# Reading a nanobody interface on a DUF4375 protein

The surface this nanobody covers has two main parts: a helical face, where hydrophobic side chains lie between charged ones, and the end of another helix, where the chain runs into a loop. They belong to a DUF4375 domain-containing protein from a Rhodobiaceae bacterium, and the sequence used here may be one domain of it.

Target sequence: MNKNMPACEQDPEKFKYLIQVIKDLLVTQIILTKKSGGQLLNEGEFINTLPKKKFIYGYLTGFITCFLQITIFNDTVSINKALLSFFHGFYGKKQAITIISNTQKYYKEGKLYKEGFETGYNESKELQEGPEDTLITGLAKYLESIEKK

Starting nanobody: EVQLVESGGGLVQAGDSLRLSCTASGRTSSIYLTAWFRQAPGKEREFVSVINWINDKTDYADSVRGRFSISADSAKNTVYLQMNSLKPEDTAVYYCAVDTNYRKTPSPDESDYDHWGQGTQVTVSS

Computed backbone of the complex, before any changes:
């Protein structure tokens, strides 16, 4: 067996399953912040309505990374494949590549990116390792804060 | 909505092996835990085994530890219970059960599972 093969290639069906689990967790927060009607997100589908905000880039990166780090998909290739999939779904291919390519720069230079990353990472960790009643609300709260006037 | 279908039950002799399957359908992304319970005639339903789909951690009732093995197949959305060295006291209806609200800690308490299959009969003759 090729021990250098990424985990996402070794067990692609479990990888697909975990991507769906992460997607539902994230989409639930997005739906909670949207009004009914013309802004309502379709449950179970990716959406291209997330704002281009460094906090959100950080949150998604931190949440997804931590979630996969506790599984067999903790190798860099598997995590980057997941990140590309989510950013592609929320922002489109070109923007996804740009965001992922600039992750280290955003973290170093951006207070909001770092806050997002730490929030997403810690919420994912608490969801997996914390109390059974853990809530993940950091994305929803941020989205609500930028939609108020 | 989640639907669970058990299969693989039957009549076997003591010492034989049997493999049960529990296939989930519907909205399954909130399911971390799938458990097996069993109910013998005239007895209360009791915990058998549980698996966490995310991290593959398992637990077993003492009465089956070392003889039964639980595993998951993500491609088929199915959890298996491999039952070896079967005894007449293993005779029961076996149920699979899940929690659909992201419970991550294995639990032997049937009240912690909110969806149940219809059950499959296992009969072990001496």
């Amino acid at each position: 067996m090729n021990k250098n093969m990424p985990a996402c290639e070794q067990d692609p069906e479990k990888f697909k399953y975990l991507i769906q689990v992460i997607k539902d967790l994230l989409v639930t927060q997005i739906i909670l912040t949207k009004k009914s009607g013309g802004q309502l997100l379709n449950e179970g589908e990716f959406i291209n309505t997330l704002p281009k905000k460094k906090f959100i880039y950080g949150y998604l990166t931190g949440f997804i990374t931590c979630f996969l780090q506790i599984t067999i998909f903790n190798d860099t290739v598997s995590i980057n494949k997941a990140l590309l999939s989510f950013f592609h779904g929320f922002y489109g291919k070109k923007q996804a590549i740009t965001i992922i390519s600039n992750t280290q720069k955003y973290y170093k230079e951006g207070k909001l990116y770092k806050e997002g990353f730490e929030t997403g990472y810690n919420e994912s960790k608490e969801l997996q390792e914390g109390p059974e009643d853990t809530l993940i609300t950091g994305l929803a709260k941020y989205l609500e804060s930028i939609e108020k006037k | 909505e989640v639907q669970l279908v058990e299969s693989g039950g039957g009549l076997v002799q003591a010492g034989d092996s049997l493999r049960l399957s529990c296939t989930a359908s519907g909205r399954t992304s909130s399911i971390y835990l799938t458990a097996w319970f069993r109910q013998a005639p005239g007895k209360e339903r009791e915990f058998v085994s549980v698996i966490n789909w995310i991290n593959d951690k398992t637990d077993y009732a003492d009465s089956v530890r070392g003889r039964f093995s639980i595993s998951a197949d993500s491609a088929k959305n199915t959890v298996y219970l491999q039952m070896n060295s079967l005894k007449p006291e293993d005779t029961a209806v076996y149920y699979c059960a899940v929690d659909t609200n992201y419970r991550k800690t294995p639990s032997p308490d049937e009240s912690d599972y909110d969806h149940w299959g219809q059950g499959t009969q296992v009969t072990v003759s001496s």

Residues are numbered sequentially along each chain, not by an antibody scheme. All structures and binding effects here are computed predictions, not measurements.

The binder's first two complementarity-determining loops, CDR1 and CDR2, cover the target's helical face from Lys14 to Asp24, while CDR3 reaches target Leu25 and the stretch from Leu127 to Glu132. Each trial makes one or more replacements in the best design so far, called the reference, and is judged against it.

## CDR1 and CDR2 on the helical face

Trial 1, I54Y in CDR2, gives a predicted loss. Binder Ile54 rests against target Leu18, Val21 and Phe67, a hydrophobic patch well suited to a branched aliphatic side chain. Tyrosine may be too bulky for it, although the variant cannot be placed reliably enough to tell.

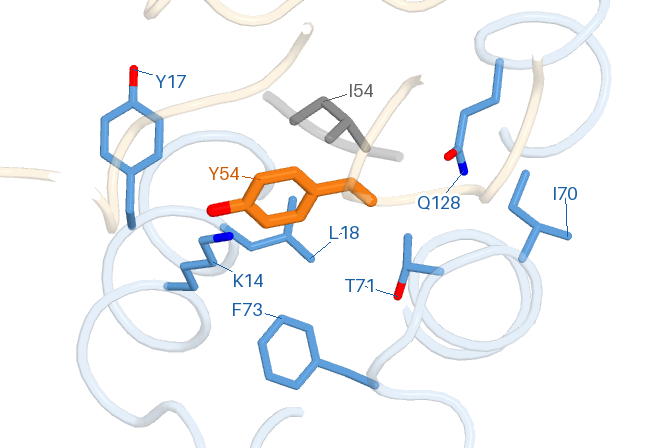
I54Y, with the old side chain in gray, the new one in orange and target residues, including Lys14, Tyr17 and Leu18, in blue. Only one of the repeated predictions is pictured each time, with dashes for its possible hydrogen bonds; the text goes by what most predictions agree on, which may be fewer bonds.

In trial 2, Y32R in CDR1 is predicted to be neutral, so it is not kept. Binder Tyr32 only grazes target Val21, Leu25, Phe67 and Leu127. Arginine finds no lasting partner, while binder Lys104 adds packing against target Gly130. In this design, the ring's light contacts appear dispensable.

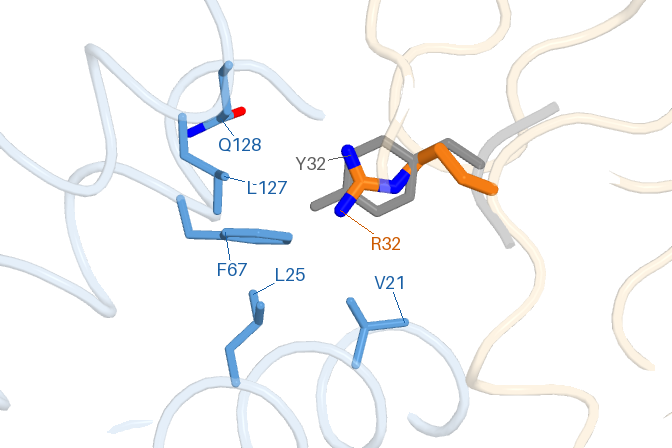
Y32R beside target Val21, Leu25, Phe67 and Leu127.

Trial 3, Y32I+Y102L, ranks worse. It removes both the lightly engaged ring of binder Tyr32 and that of CDR3 Tyr102, which lies against target Leu25. Smaller aliphatic side chains may cover this surface less well, but there is no dependable model of the complex, and the effects of the replacements cannot be separated.

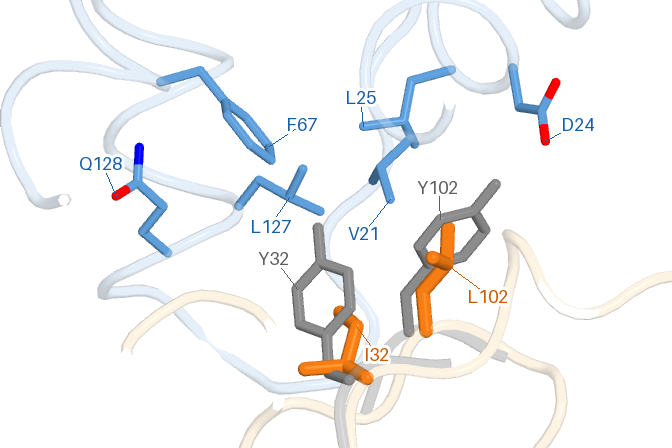
Y32I+Y102L with target Val21, Asp24, Leu25, Phe67 and Leu127.

## CDR3 at the target loop, and the edges of the site

With K104A in trial 4, predicted binding is weaker. Binder Lys104, in CDR3, hydrogen-bonds to the backbone of target Leu127, Gly130 and Pro131 and lies along Leu127, Gln128 and Glu129; its own backbone bonds to target Glu132. The end of a helix typically exposes carbonyl oxygens that welcome a positively charged donor. Alanine's side chain cannot supply one, a plausible reason for the loss, though the variant's placement is uncertain.

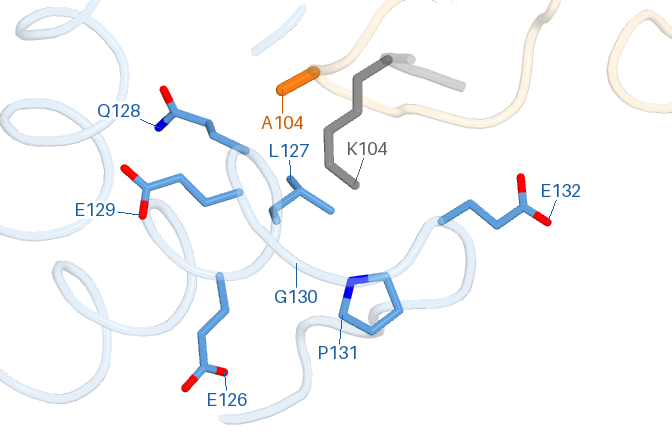
K104A beside the target stretch from Glu126 to Glu132.

Trial 5, K104L, is also predicted to be deleterious. Leucine offers hydrocarbon surface, as lysine does, but no polar tip to bond with the target backbone. No clear binding arrangement emerges, and the result suggests that packing alone is insufficient here.

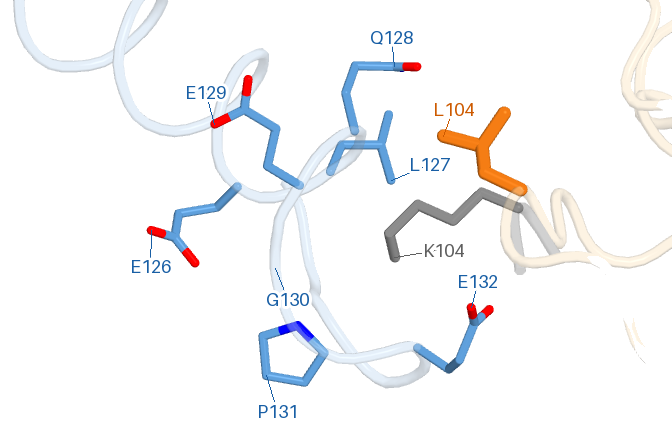
K104L laid onto the earlier design's pose, with target Glu126 through Glu132.

T28Y in CDR1, trial 6, ranks about level with the reference and is set aside. Binder Thr28 brushes target Tyr17, whereas tyrosine holds no steady contact. Elsewhere, binder Ser30 gains a hydrogen bond to target Asp24 and binder Tyr102 meets target Leu127, while binder Ser74 leaves target Lys14. A larger side chain seems to add little when it does not engage the target.

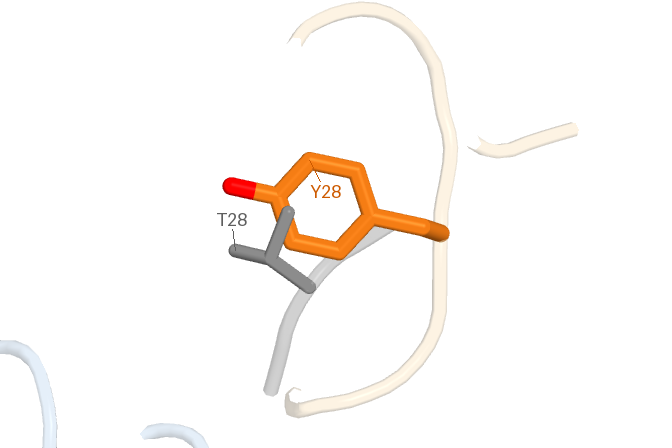
T28Y, with the old binder laid onto the new pose and no target residue close enough to draw.

The R103N variant of trial 7 is expected to be a weaker binder. In CDR3, Arg103 lies against target Glu132. Asparagine is shorter and uncharged, so it may forfeit both reach and attraction to this acidic loop; its own contacts cannot be assigned with confidence.

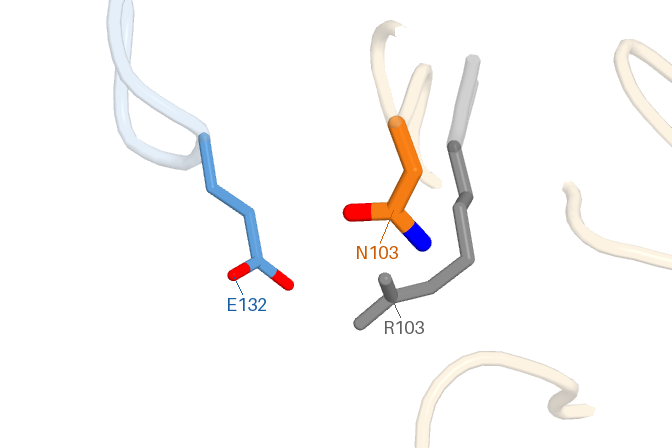
R103N next to target Glu132.

Trial 8, D109R in CDR3, gives a predicted gain and becomes the reference. Neither side chain contacts the target consistently, and the backbones of binder Lys104 and Thr105 lose their hydrogen bonds to target Glu132. The contacts therefore do not explain the gain. Reversing the charge might favor an acidic target surface from a distance, or alter the shape of CDR3.

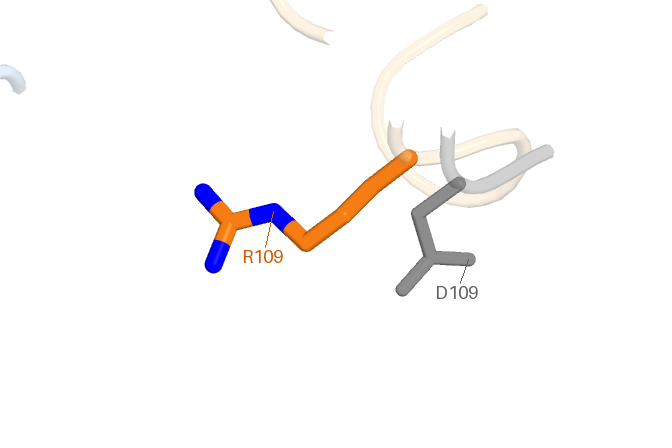
D109R, with no target residue near enough to be shown.

In trial 9, K104Y ranks far worse than this new reference. Binder Lys104 now lies against target Gln128 and Glu132 and hydrogen-bonds to the backbone of target Pro131. Tyrosine can donate a hydrogen bond too, but its large, rigid ring may be unable to present it in the same place. The modeled arrangement is too uncertain to confirm this.

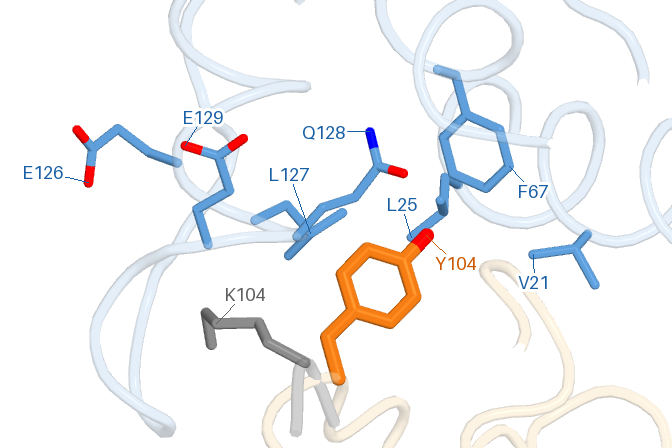
K104Y with target Val21, Leu25, Phe67 and Glu126 through Glu129.

## CDR1 around target Asp24

Trial 10, T28D, brings a predicted loss. The binder residue trades a glancing contact with target Tyr17 for equally faint ones with Gln20 and Asp24. Binder Ser30 gains packing against target Val21 and hydrogen bonds to Asp24. Meanwhile, binder Arg27 loses its salt bridge to target Asp24, and binder Ser29 and Ser74 leave target Gln20 and Lys14, respectively. Since uncharged tyrosine is tolerated here, repulsion between the aspartates is a reasonable guess.

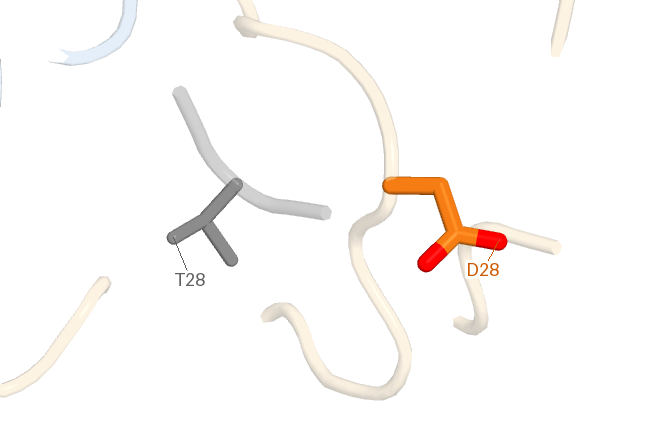
T28D, with the old binder laid onto the new pose and no target residue within drawing range.

S30P, in trial 11, is predicted to be beneficial and joins D109R in the reference. Binder Ser30 has no stable contact, whereas proline settles against target Val21 and Asp24. Its ring adds nonpolar surface and restricts the backbone, which may hold CDR1 in a useful shape. The gain comes despite the loss of binder Arg27's salt bridge to target Asp24, and of packing by binder Ser29 and Ile54 against target Gln20 and Phe67, respectively. Losing that salt bridge is thus not necessarily costly overall.

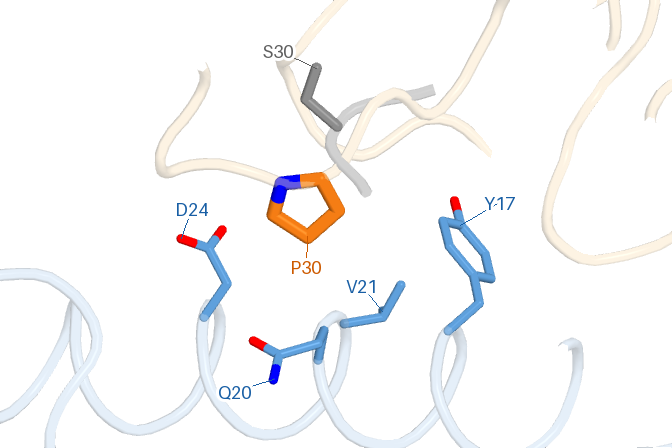
S30P with target Tyr17, Gln20, Val21 and Asp24.

## Across the target loop and the helical face

Trial 12, K104H, produces a large predicted loss. In the reference, binder Lys104 packs against target Gln128 and Glu132, bonds to the backbone of Gly130 and Pro131, and forms a salt bridge with Glu132. Histidine bonds to the backbone of target Gln128 and Gly130 and lies against Gln128, Glu129 and Glu132. Its own backbone and that of binder Thr105 also bond to target Glu132. The salt bridge is gone, as expected for a mostly neutral side chain, and in this setting the new contacts apparently do not compensate.

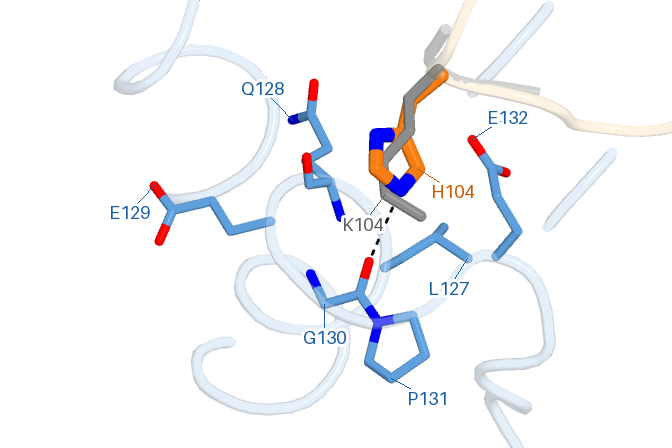
K104H beside target Leu127 through Glu132.

With I54W in trial 13, predicted binding is much weaker. Binder Ile54 now sits against target Tyr17 and Leu18, with a backbone hydrogen bond to Lys14. Tryptophan keeps target Tyr17 and reaches Phe67 and Gln128, but gives up Leu18 and the hydrogen bond, while binder Lys104 loses its salt bridge to target Glu132. Together with I54Y, this suggests that large aromatic rings disturb the fit here.

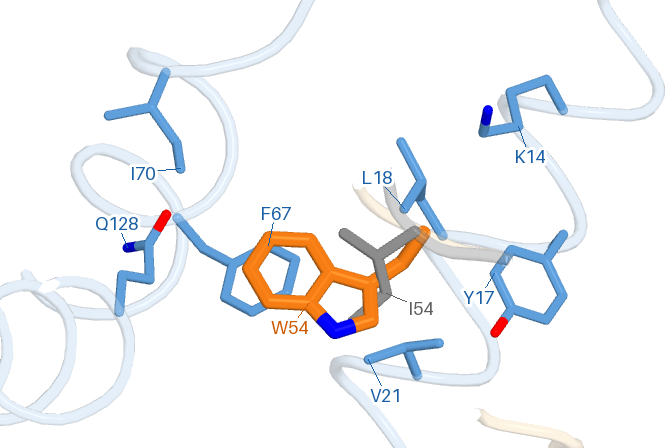
I54W among target Lys14, Tyr17, Leu18, Phe67 and Gln128.

Y32F, trial 14, ranks far worse. Binder Tyr32 packs against target Val21 in the current reference, and removing just its hydroxyl leaves no trustworthy model of the complex. That packing does not explain the loss, since phenylalanine keeps the ring. A hydrogen-bond donor at the tip may matter, which would fit the tolerance of arginine, although that result comes from an earlier reference.

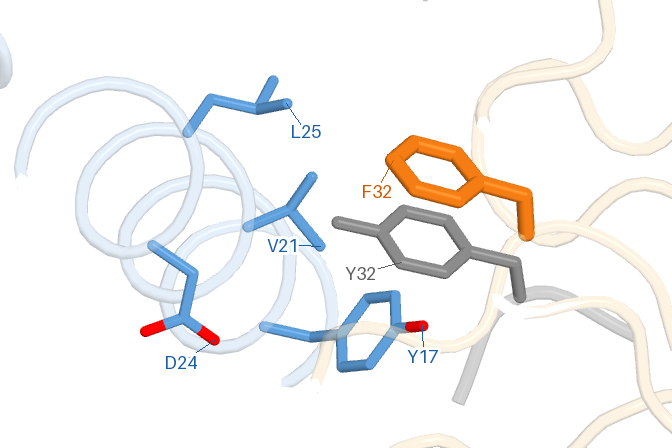
Y32F near target Tyr17, Val21, Asp24 and Leu25.

Trial 15 repeats K104Y, now alongside binder Pro30, and again gives a large predicted loss. The lysine that bonds to the target backbone and pairs with target Glu132 is removed, and the variant has no well-defined placement. The altered CDR1 does not appear to make tyrosine more acceptable.

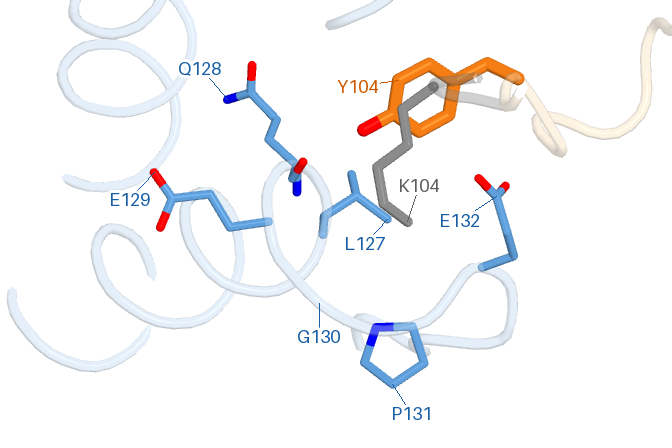
K104Y laid onto the earlier design's pose, with target Leu127 through Glu132.

In trial 16, Y32E is predicted to be strongly deleterious. Glutamate removes the ring that meets target Val21, offers no side-chain donor, and may bring negative charge close to target Asp24. Any of these could contribute, but the variant's contacts are unresolved.

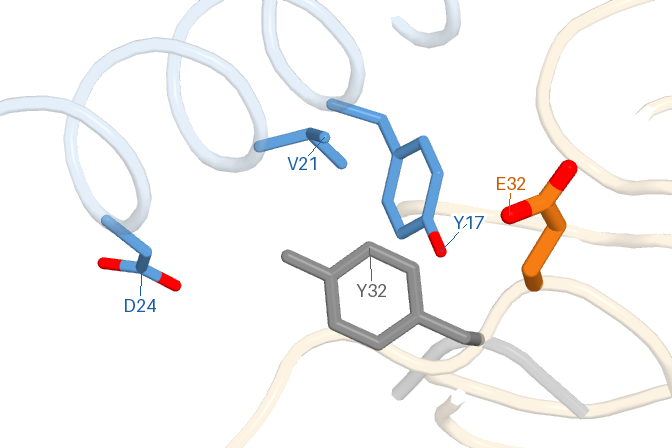
Y32E with target Tyr17, Val21 and Asp24.

The variant in trial 17, I31F+R103E, is expected to be a much weaker binder. Binder Ile31, in CDR1, bonds through its backbone to target Tyr17, and binder Arg103 now only skims target Glu132. Phenylalanine could crowd the helix, and glutamate could repel the acidic loop. Without a reliable structure or either replacement alone, the loss cannot be assigned to one of them.

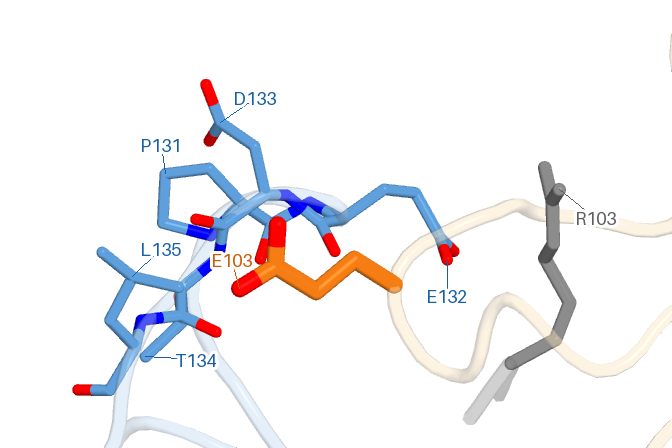
R103E laid onto the earlier design's pose, with target Pro131 through Leu135.

Trial 18, D99T+K104H, ranks better and becomes the reference. Binder position 99, in CDR3, has no persistent target contact before or after. His104 makes the same contacts as in trial 12, and binder Thr105 again gains its backbone bond to target Glu132. This time, binder Tyr102 also hydrogen-bonds to the backbone of target Leu127, and binder Arg103 packs against target Glu132.

Because K104H alone is a large predicted loss against the same reference, D99T makes the difference when histidine is present, perhaps by letting CDR3 settle differently. Its effect alongside Lys104 is untested.

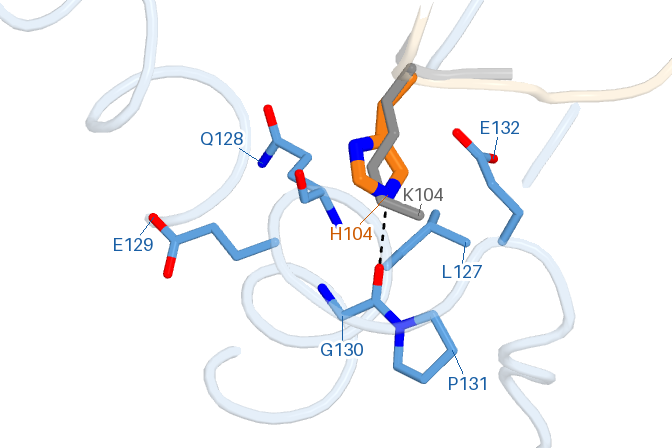
The K104H replacement of D99T+K104H, with target Leu127 through Glu132.

## The whole interface

The best design overall carries S30P+D99T+K104H+D109R. It ranks far better than the starting nanobody, and its interface is predicted with confidence.

Final sequence: EVQLVESGGGLVQAGDSLRLSCTASGRTSPIYLTAWFRQAPGKEREFVSVINWINDKTDYADSVRGRFSISADSAKNTVYLQMNSLKPEDTAVYYCAVTTNYRHTPSPRESDYDHWGQGTQVTVSS

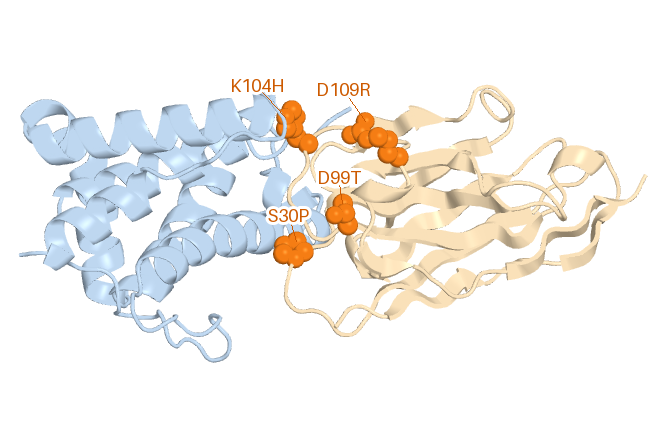
The final complex, with the target in pale blue, the binder in pale orange and side chains that differ from the start as orange spheres.

On the helical face, the predictions favor compact nonpolar side chains: binder Pro30 against target Val21 and Asp24, and binder Ile54 against target Tyr17 and Leu18. Around them, binder Tyr32 covers target Val21, binder Ile31 and Trp53 make backbone hydrogen bonds to target Tyr17 and Lys14, respectively, and binder Asp56 pairs with that lysine. Framework Ser74 and Ala75 rest against target Glu13.

At the target loop, they favor a CDR3 rich in hydrogen-bonding groups: Tyr102 at target Leu25 and Leu127, Arg103 and Thr105 at target Glu132, and a side chain at position 104 that bonds to the target backbone. Lysine serves there, and histidine does so when accompanied by Thr99. Arg109 is also favored, despite having no steady target contact.

The predictions argue against large aromatics at binder position 54, against alanine, leucine or tyrosine at 104, against phenylalanine or glutamate at 32, and against aspartate at 28 or asparagine at 103. Overall, they favor a binder that fits the hydrophobic face closely, offers donors to the target loop's backbone and adds no negative charge near the target's acidic residues.